Editing a minibinder against ABR034Wp

The target is ABR034Wp from Eremothecium gossypii, and the sequence used may be a single domain of it. The site is a surface of strands and adjoining loops, where lysines lie among aromatic and aliphatic side chains. The binder is a helical protein of 87 residues.

Target sequence: MSLTNGEENEEVLFCEKAKLLIFDSDTKGYTSRGVGELKLLRKKDDKGKVRVLMRSEGMGHVLLNTSVVKSFKYQPIDADNENLIKWPIITDGKLETFIIKVKQKADGRRLVGAVADAQQAMEGHHHHHH

Starting binder: SKEKSEEEEFWKNDKISGGEDLAILRFLLSDDEDPDFKRAIQLKYQIMRMARDPDVSKELRKQFRELYKEIIKLLKKMLKREKEEEQ

Here is the predicted structure of the unmutated complex.
């Protein structure tokens, strides 16, 4: 019980090593916040609750913990860089775009697909009269 | 061995590669990001620095120079819009 990290009621939809890039207004460019394990998590009892959780290598500090929003677009920054995924986030009412870097383009495609599938499932229970 | 060093270099929490810098700067100039005038000026200086960096490959420096032409065009468009609003 004291070792619970909140993940026991979530299924893992994606898990890979990643680097988190953020825009730093002081340096006026994108810079690394850290490298670590990124998980896309969905509540087992609520398909409407999907989040991305990223912890740093070594100490395990939380680098990213934010909900997936149905209406947001989680896509590669362009077609040639499928391992660089734009990740819009609302913090204190302000929209910011982080970039998630994974090793291989196939990993990027898999992340984008997993998020898209999860977003689709947020509406799926509504259409049971088909 | 060199293979292990290459994997560590990929994940190094440090300066990103020139190819990645190019992709990110192109993204920041895209219609989806819609940079304002102040952001565009900041990006202009970053692009020029990369275009003149001798540690960046000749091929990449050429691509940064092309991106510089695009941001100059964007800045001129922003200034033209302000002038038309005055008239």
């Amino acid at each position: 019980m004291s070792l619970t990290n909140g993940e026991e009621n979530e299924e893992v939809l994606f898990c890979e090593k990643a680097k988190l890039l953020i825009f730093d207004s002081d340096t006026k460019g994108y810079t690394s916040r850290g490298v670590g394990e990124l998980k896309l998590l969905r509540k087992k009892d609520d398909k409407g609750k999907v989040r991305v959780l990223m912890r740093s290598e070594g100490m395990g500090h939380v680098l990213l913990n934010t909900s997936v929003v149905k209406s947001f677009k989680y896509q590669p920054i362009d077609a040639d860089n499928e391992n660089l995924i734009k990740w819009p986030i609302i913090t204190d009412g302000k929209l910011e775009t982080f970039i998630i870097k994974v090793k291989q383009k196939a990993d990027g495609r898999r992340l984008v697909g997993a998020v898209a599938d999860a977003q689709q499932a947020m509406e799926g229970h509504h259409h049971h009269h088909h | 061995s060199k293979e292990k060093s290459e994997e560590e270099e990929f994940w190094k929490n440090d300066k990103i590669s020139g190819g990645e810098d190019l992709a990110i700067l192109r993204f920041l100039l895209s219609d989806d990001e819609d940079p304002d005038f102040k952001r565009a000026i900041q990006l202009k200086y970053q692009i020029m620095r990369m275009a003149r960096d001798p540690d960046v490959s000749k091929e990449l420096r050429k691509q940064f120079r092309e991106l510089y032409k695009e941001i100059i065009k964007l800045l001129k468009k922003m200034l033209k819009r302000e002038k038309e609003e005055e008239q």

Every structure and outcome here is computed, with nothing measured in the laboratory. Each design is made from, and compared with, the best one so far, called the incumbent.

Problem. What does Asp32→Tyr do in a binder loop?

Solution. The edit is predicted to be deleterious. Asp32 forms a salt bridge with target Lys86, which uncharged tyrosine cannot make. The variant cannot be placed reliably on the target, so blaming the lost charge is only an inference. The starting binder remains the incumbent.

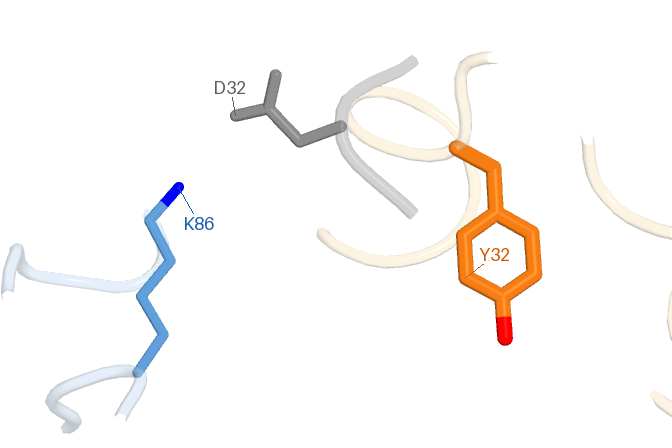
Asp32→Tyr near target Lys86, with the variant overlaid on the earlier pose, the old side chain gray, the new one orange and target residues blue. Here and below, any dashes link polar atoms that lie close in one sampled model; only those that persist from model to model count as bonds in the text.

Problem. How does Phe10→Tyr/Asp21→Gln, in the first and second helices, fare?

Solution. The pair is predicted to be beneficial and is carried forward. Phe10 lies against target Lys101, Val102 and Lys103, while Tyr10 keeps only Lys103. Gln21 grazes target Tyr30, where aspartate had no stable partner. Binder Ile16, Glu33 and Gln46 also gain contacts, with target Thr31, Lys86 and Gly29 respectively. Neither edit can be credited alone.

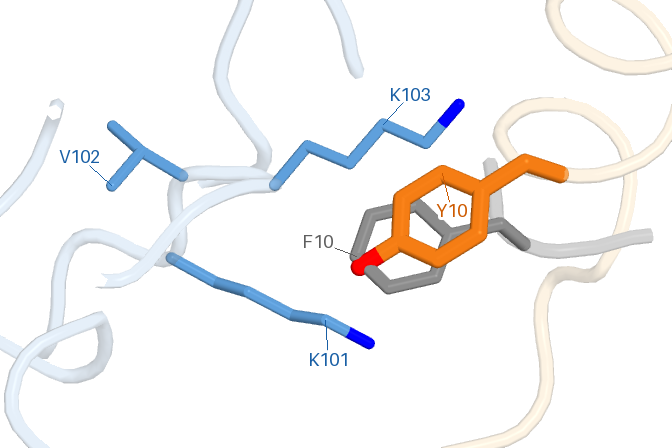
Phe10→Tyr with target Lys101, Val102 and Lys103.

Problem. What comes of Glu20→Asp/Arg49→Lys, in the second and third helices?

Solution. Together they are predicted to be neutral, so the incumbent stays. Both edits preserve charge. Asp20 keeps the salt bridge to target Lys101, but Lys49 loses arginine's hydrogen bonds to the backbone of target Thr27 and Lys28. A level result could conceal opposing effects.

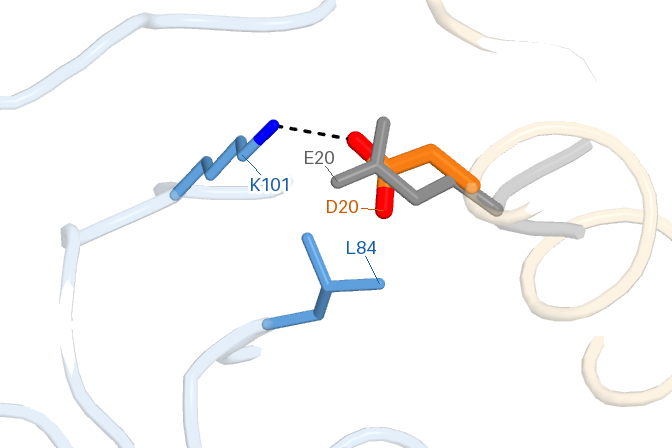
Glu20→Asp with target Leu84 and Lys101.

Problem. What is the effect of Ile16→Val/Arg39→Leu/Gln46→Met?

Solution. This design is predicted to be beneficial and becomes the incumbent. In its loop, Val16 keeps isoleucine's contacts with target Leu21, Tyr30 and Thr31. In the third helix, Leu39 gives up arginine's contact with target Phe23, while Met46 extends glutamine's contact with Gly29 to Phe23 and Lys28. Flexible, nonpolar methionine plausibly suits that aromatic ring, though its share is not isolated. Binder Tyr10 also gains a hydrogen bond to the backbone of target Val102.

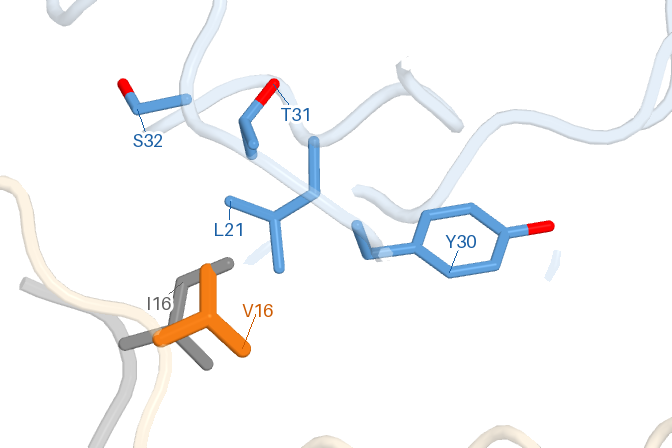
Ile16→Val with target Leu21, Tyr30, Thr31 and Ser32.

Problem. How does Phe27→Ala/Leu43→Met, in the second and third helices, compare?

Solution. The prediction is beneficial, and both edits are kept. Phe27 touches target Gln75, Ile77 and Lys86, whereas alanine reaches only Ile77. Met43 brushes target Phe23, where leucine made no lasting contact. Binder Leu28, Leu39 and Gln42 now meet target Thr97, Phe23 and Ser25 respectively. Removing the ring may let the helices settle closer, but either edit could be responsible.

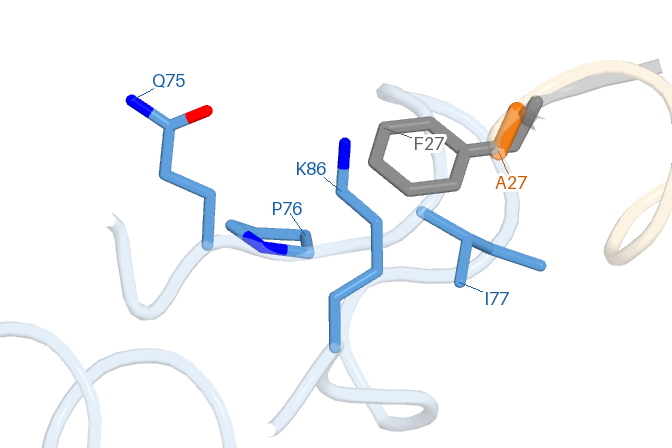
Phe27→Ala with target Gln75, Pro76, Ile77 and Lys86.

Problem. What happens with Leu28→Phe/Asp36→Gln/Arg49→Lys?

Solution. The combination is predicted to be strongly deleterious and is dropped. In the second helix, Phe28 keeps leucine's contacts with target Tyr30 and Thr97 and adds Lys86. Loop position 36 stays free of the target, and Lys49 again loses the backbone hydrogen bonds. Binder Glu7, Gln42 and Met46 each lose a contact. The larger ring might displace the binder, though the cause cannot be singled out.

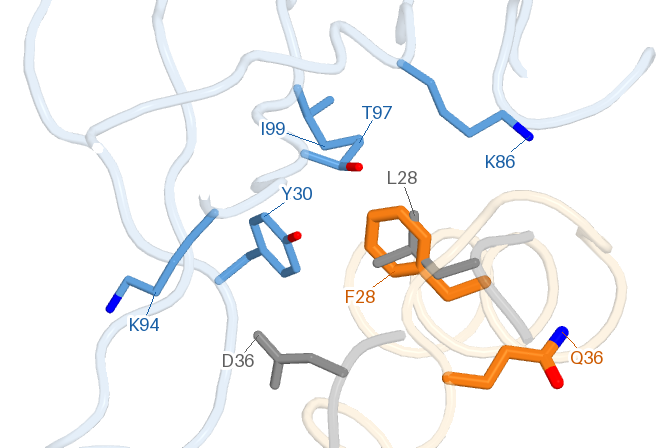
Leu28→Phe/Asp36→Gln with target Tyr30, Lys86, Lys94, Thr97 and Ile99.

Problem. What does Asn13→Phe/Glu20→Thr do?

Solution. It is predicted to be deleterious, and the incumbent holds. Loop residue 13 hydrogen-bonds to target Lys19 through its backbone, so the bond survives the new side chain. Short, uncharged Thr20 loses the salt bridge to target Lys101 and only skims Leu84. That loss is a plausible cause, although Phe13 may contribute.

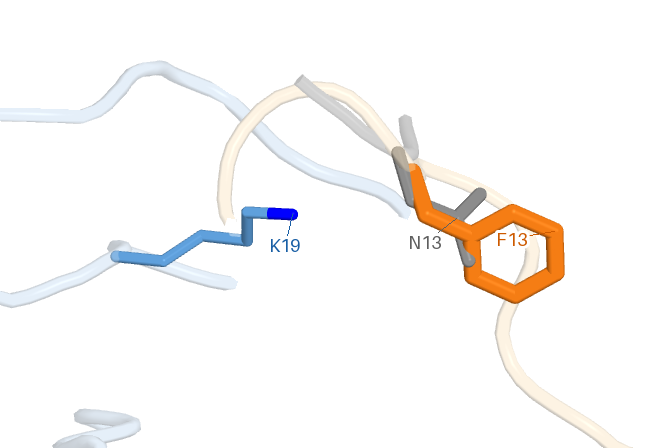
Asn13→Phe with target Lys19.

Problem. How does Arg49→Lys fare alone?

Solution. On its own it is predicted to be beneficial, giving a new incumbent. Lysine gives up the hydrogen bonds to the backbone of target Thr27 and Lys28 and just grazes Thr27. Meanwhile binder Leu25 gains target Tyr30, and Leu28 gains target Lys86. Releasing arginine's hold may let the second helix seat better. This suggests that the companion edits offset or outweighed Lys49 in the earlier combinations.

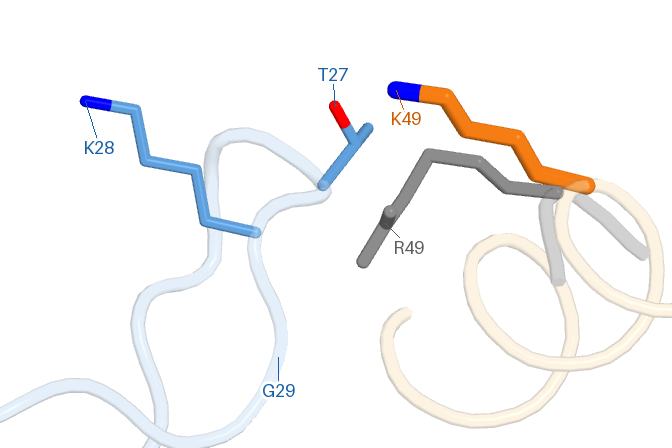
Arg49→Lys with target Thr27, Lys28 and Gly29.

Problem. What follows from Asp36→Glu/Met46→Ala/Arg52→Lys?

Solution. A strongly deleterious effect is predicted, and none of the edits is kept. Asp36 now rests against target Lys94, while glutamate only brushes Lys94 and Leu95. Ala46 touches target Phe23 and Lys28 in place of methionine's Gly29, and binder Met43 loses Phe23. Position 52, in the third helix, contacts the target in neither form. Reduced nonpolar bulk may matter, but the edits are not separated.

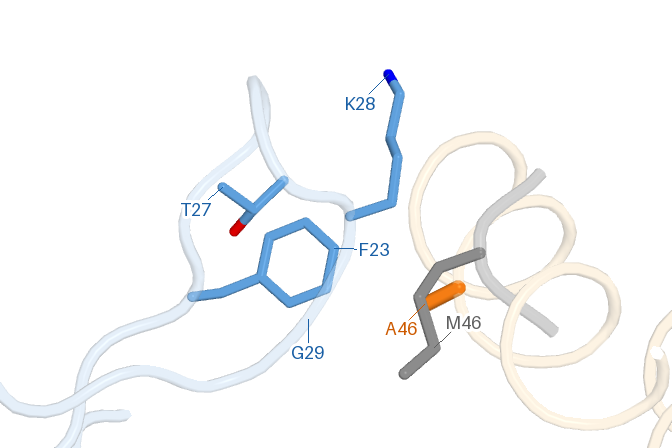
Met46→Ala with target Phe23, Thr27, Lys28 and Gly29.

Problem. What is the result of Trp11→Leu/Tyr45→Asp, in the first and third helices?

Solution. The pair is predicted to be strongly deleterious and is discarded. Trp11 spreads across target Lys17, Ala18, Lys19, Val35, Val102 and Lys103, and leucine holds none of them. Binder Glu7 loses its salt bridge to target Lys103, and Tyr10 its hydrogen bond. Asp45 makes a glancing contact with target Lys28, where tyrosine had no stable partner.

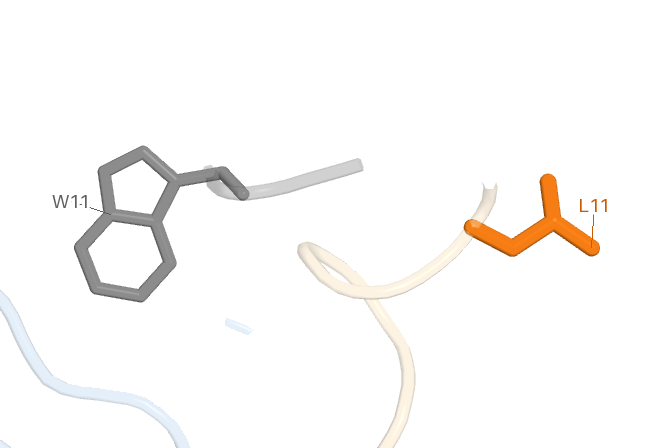
Trp11→Leu, with the old binder overlaid on the new pose and no target residue near enough to draw.

Problem. And what of Trp11→Leu/Leu79→Ala?

Solution. This too is predicted to be strongly deleterious, leaving the incumbent in place. Leu11 retains only target Val35, and binder Glu7 and Tyr10 lose the same bonds. Position 79, in the fourth helix, is off the interface before and after. The shared edit suggests that tryptophan's broad ring anchors the first helix, although each second edit could also affect the fold.

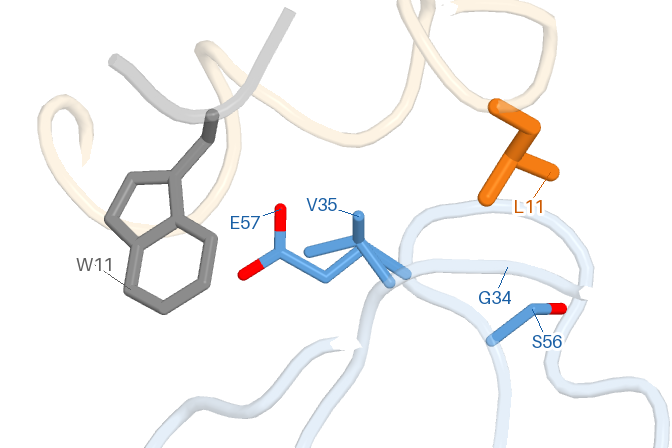
Trp11→Leu with target Gly34, Val35, Ser56 and Glu57, the old binder overlaid on the new pose.

Problem. How does Tyr10→Asp compare?

Solution. The edit is predicted to be strongly deleterious and is not kept. Tyrosine hydrogen-bonds to the backbone of target Val102 and lies along Lys103, while aspartate finds no stable partner despite the nearby lysines. Binder Leu25, Leu28 and Met43 also lose contacts, suggesting a wider shift.

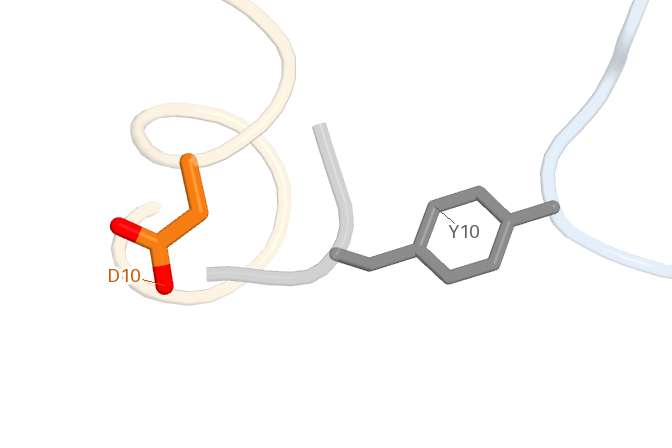
Tyr10→Asp, with the old binder overlaid on the new pose and no target residue near enough to draw.

Problem. What does the longer acid in Tyr10→Glu do?

Solution. Glutamate is also predicted to be strongly deleterious, so tyrosine stays. It loses both tyrosine contacts and only skims target Lys19 and Lys101, while binder Glu7 loses its salt bridge. The position seems to need a ring, which can lie along the nonpolar stem of a lysine, more than an opposite charge.

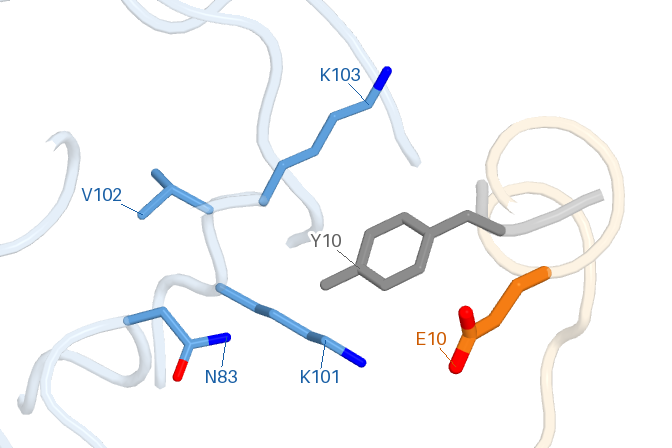
Tyr10→Glu with target Asn83, Lys101, Val102 and Lys103.

Problem. What does Glu33→Ile do in its loop?

Solution. The predicted effect is neutral, and the incumbent is unchanged. Isoleucine sits against target Leu95, which glutamate only grazes. The nonpolar pairing is sensible but brings no clear gain.

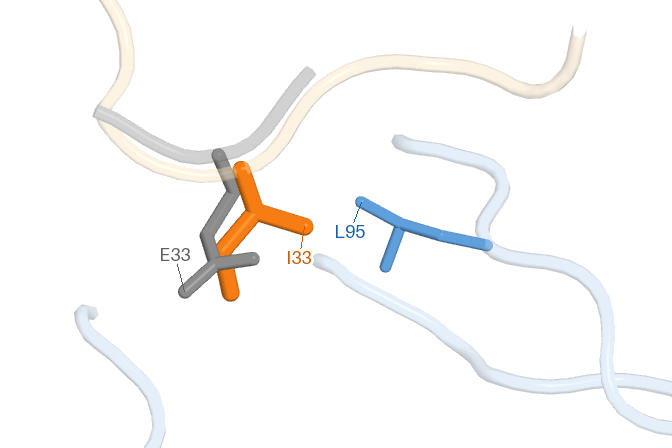
Glu33→Ile with target Leu95.

Problem. How does Leu25→Ile, in the second helix, fare?

Solution. It is predicted to be deleterious and is set aside. Both isomers touch target Tyr30, but binder Leu39 and Met43 lose target Phe23, and Gln42 loses target Ser25. Isoleucine branches closer to the backbone, which may disturb the seating of the neighboring helix.

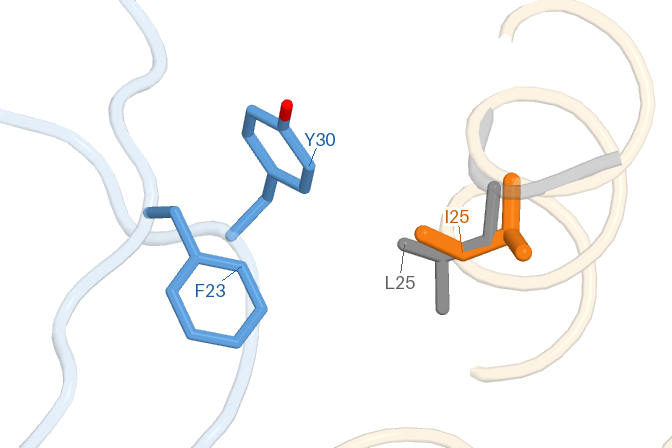
Leu25→Ile with target Phe23 and Tyr30.

Problem. What happens with Glu20→Asp alone?

Solution. Here it is predicted to be strongly deleterious, and glutamate stays. The salt bridge to target Lys101 persists, so the contacts do not explain the result. Aspartate's shorter reach or poorer fit to a helix may be a cost. The earlier neutral pairing came in a different background and included Arg49→Lys, which may have masked it.

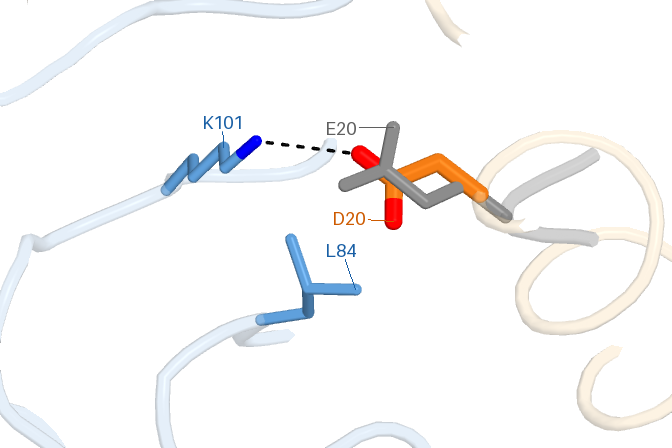
Glu20→Asp with target Leu84 and Lys101.

The best design overall carries Phe10→Tyr/Ile16→Val/Asp21→Gln/Phe27→Ala/Arg39→Leu/Leu43→Met/Gln46→Met/Arg49→Lys. It is predicted to be far better than the start, and its interface is modelled with confidence.

Final binder: SKEKSEEEEYWKNDKVSGGEQLAILRALLSDDEDPDFKLAIQMKYMIMKMARDPDVSKELRKQFRELYKEIIKLLKKMLKREKEEEQ

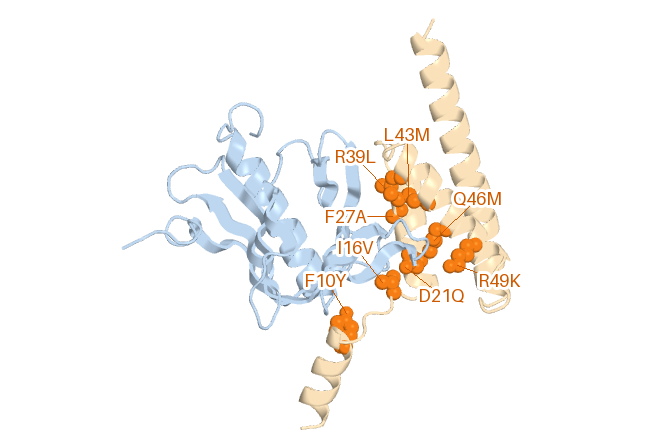
The final complex, with the target pale blue, the binder pale orange and side chains that differ from the start shown as orange spheres.

The predictions favor aromatic rings on the binder's first helix, with Tyr10 at target Val102 and Lys103 and Trp11 spanning the patch from target Lys17 to Lys19 and Val35. Around target Tyr30, they favor the aliphatic binder residues Val16, Ile24, Leu25 and Leu28, with Gln21 bonding to its backbone. Binder Leu39 and Met43 cover target Phe23, Met46 meets target Gly29, and a small Ala27 suffices at target Ile77, though these edits arrived in groups. Binder Glu7, Glu20 and Asp31 pair with target Lys103, Lys101 and Lys86 respectively, and lysine is preferred to arginine at binder position 49.

On the binder, the predictions argue against acids at 10, shorter side chains at 20, isoleucine at 25 and tyrosine at 32. Leucine at 11 is disfavored in both designs containing it, and phenylalanine at 28 and alanine at 46 are suspect, though neither was tested alone.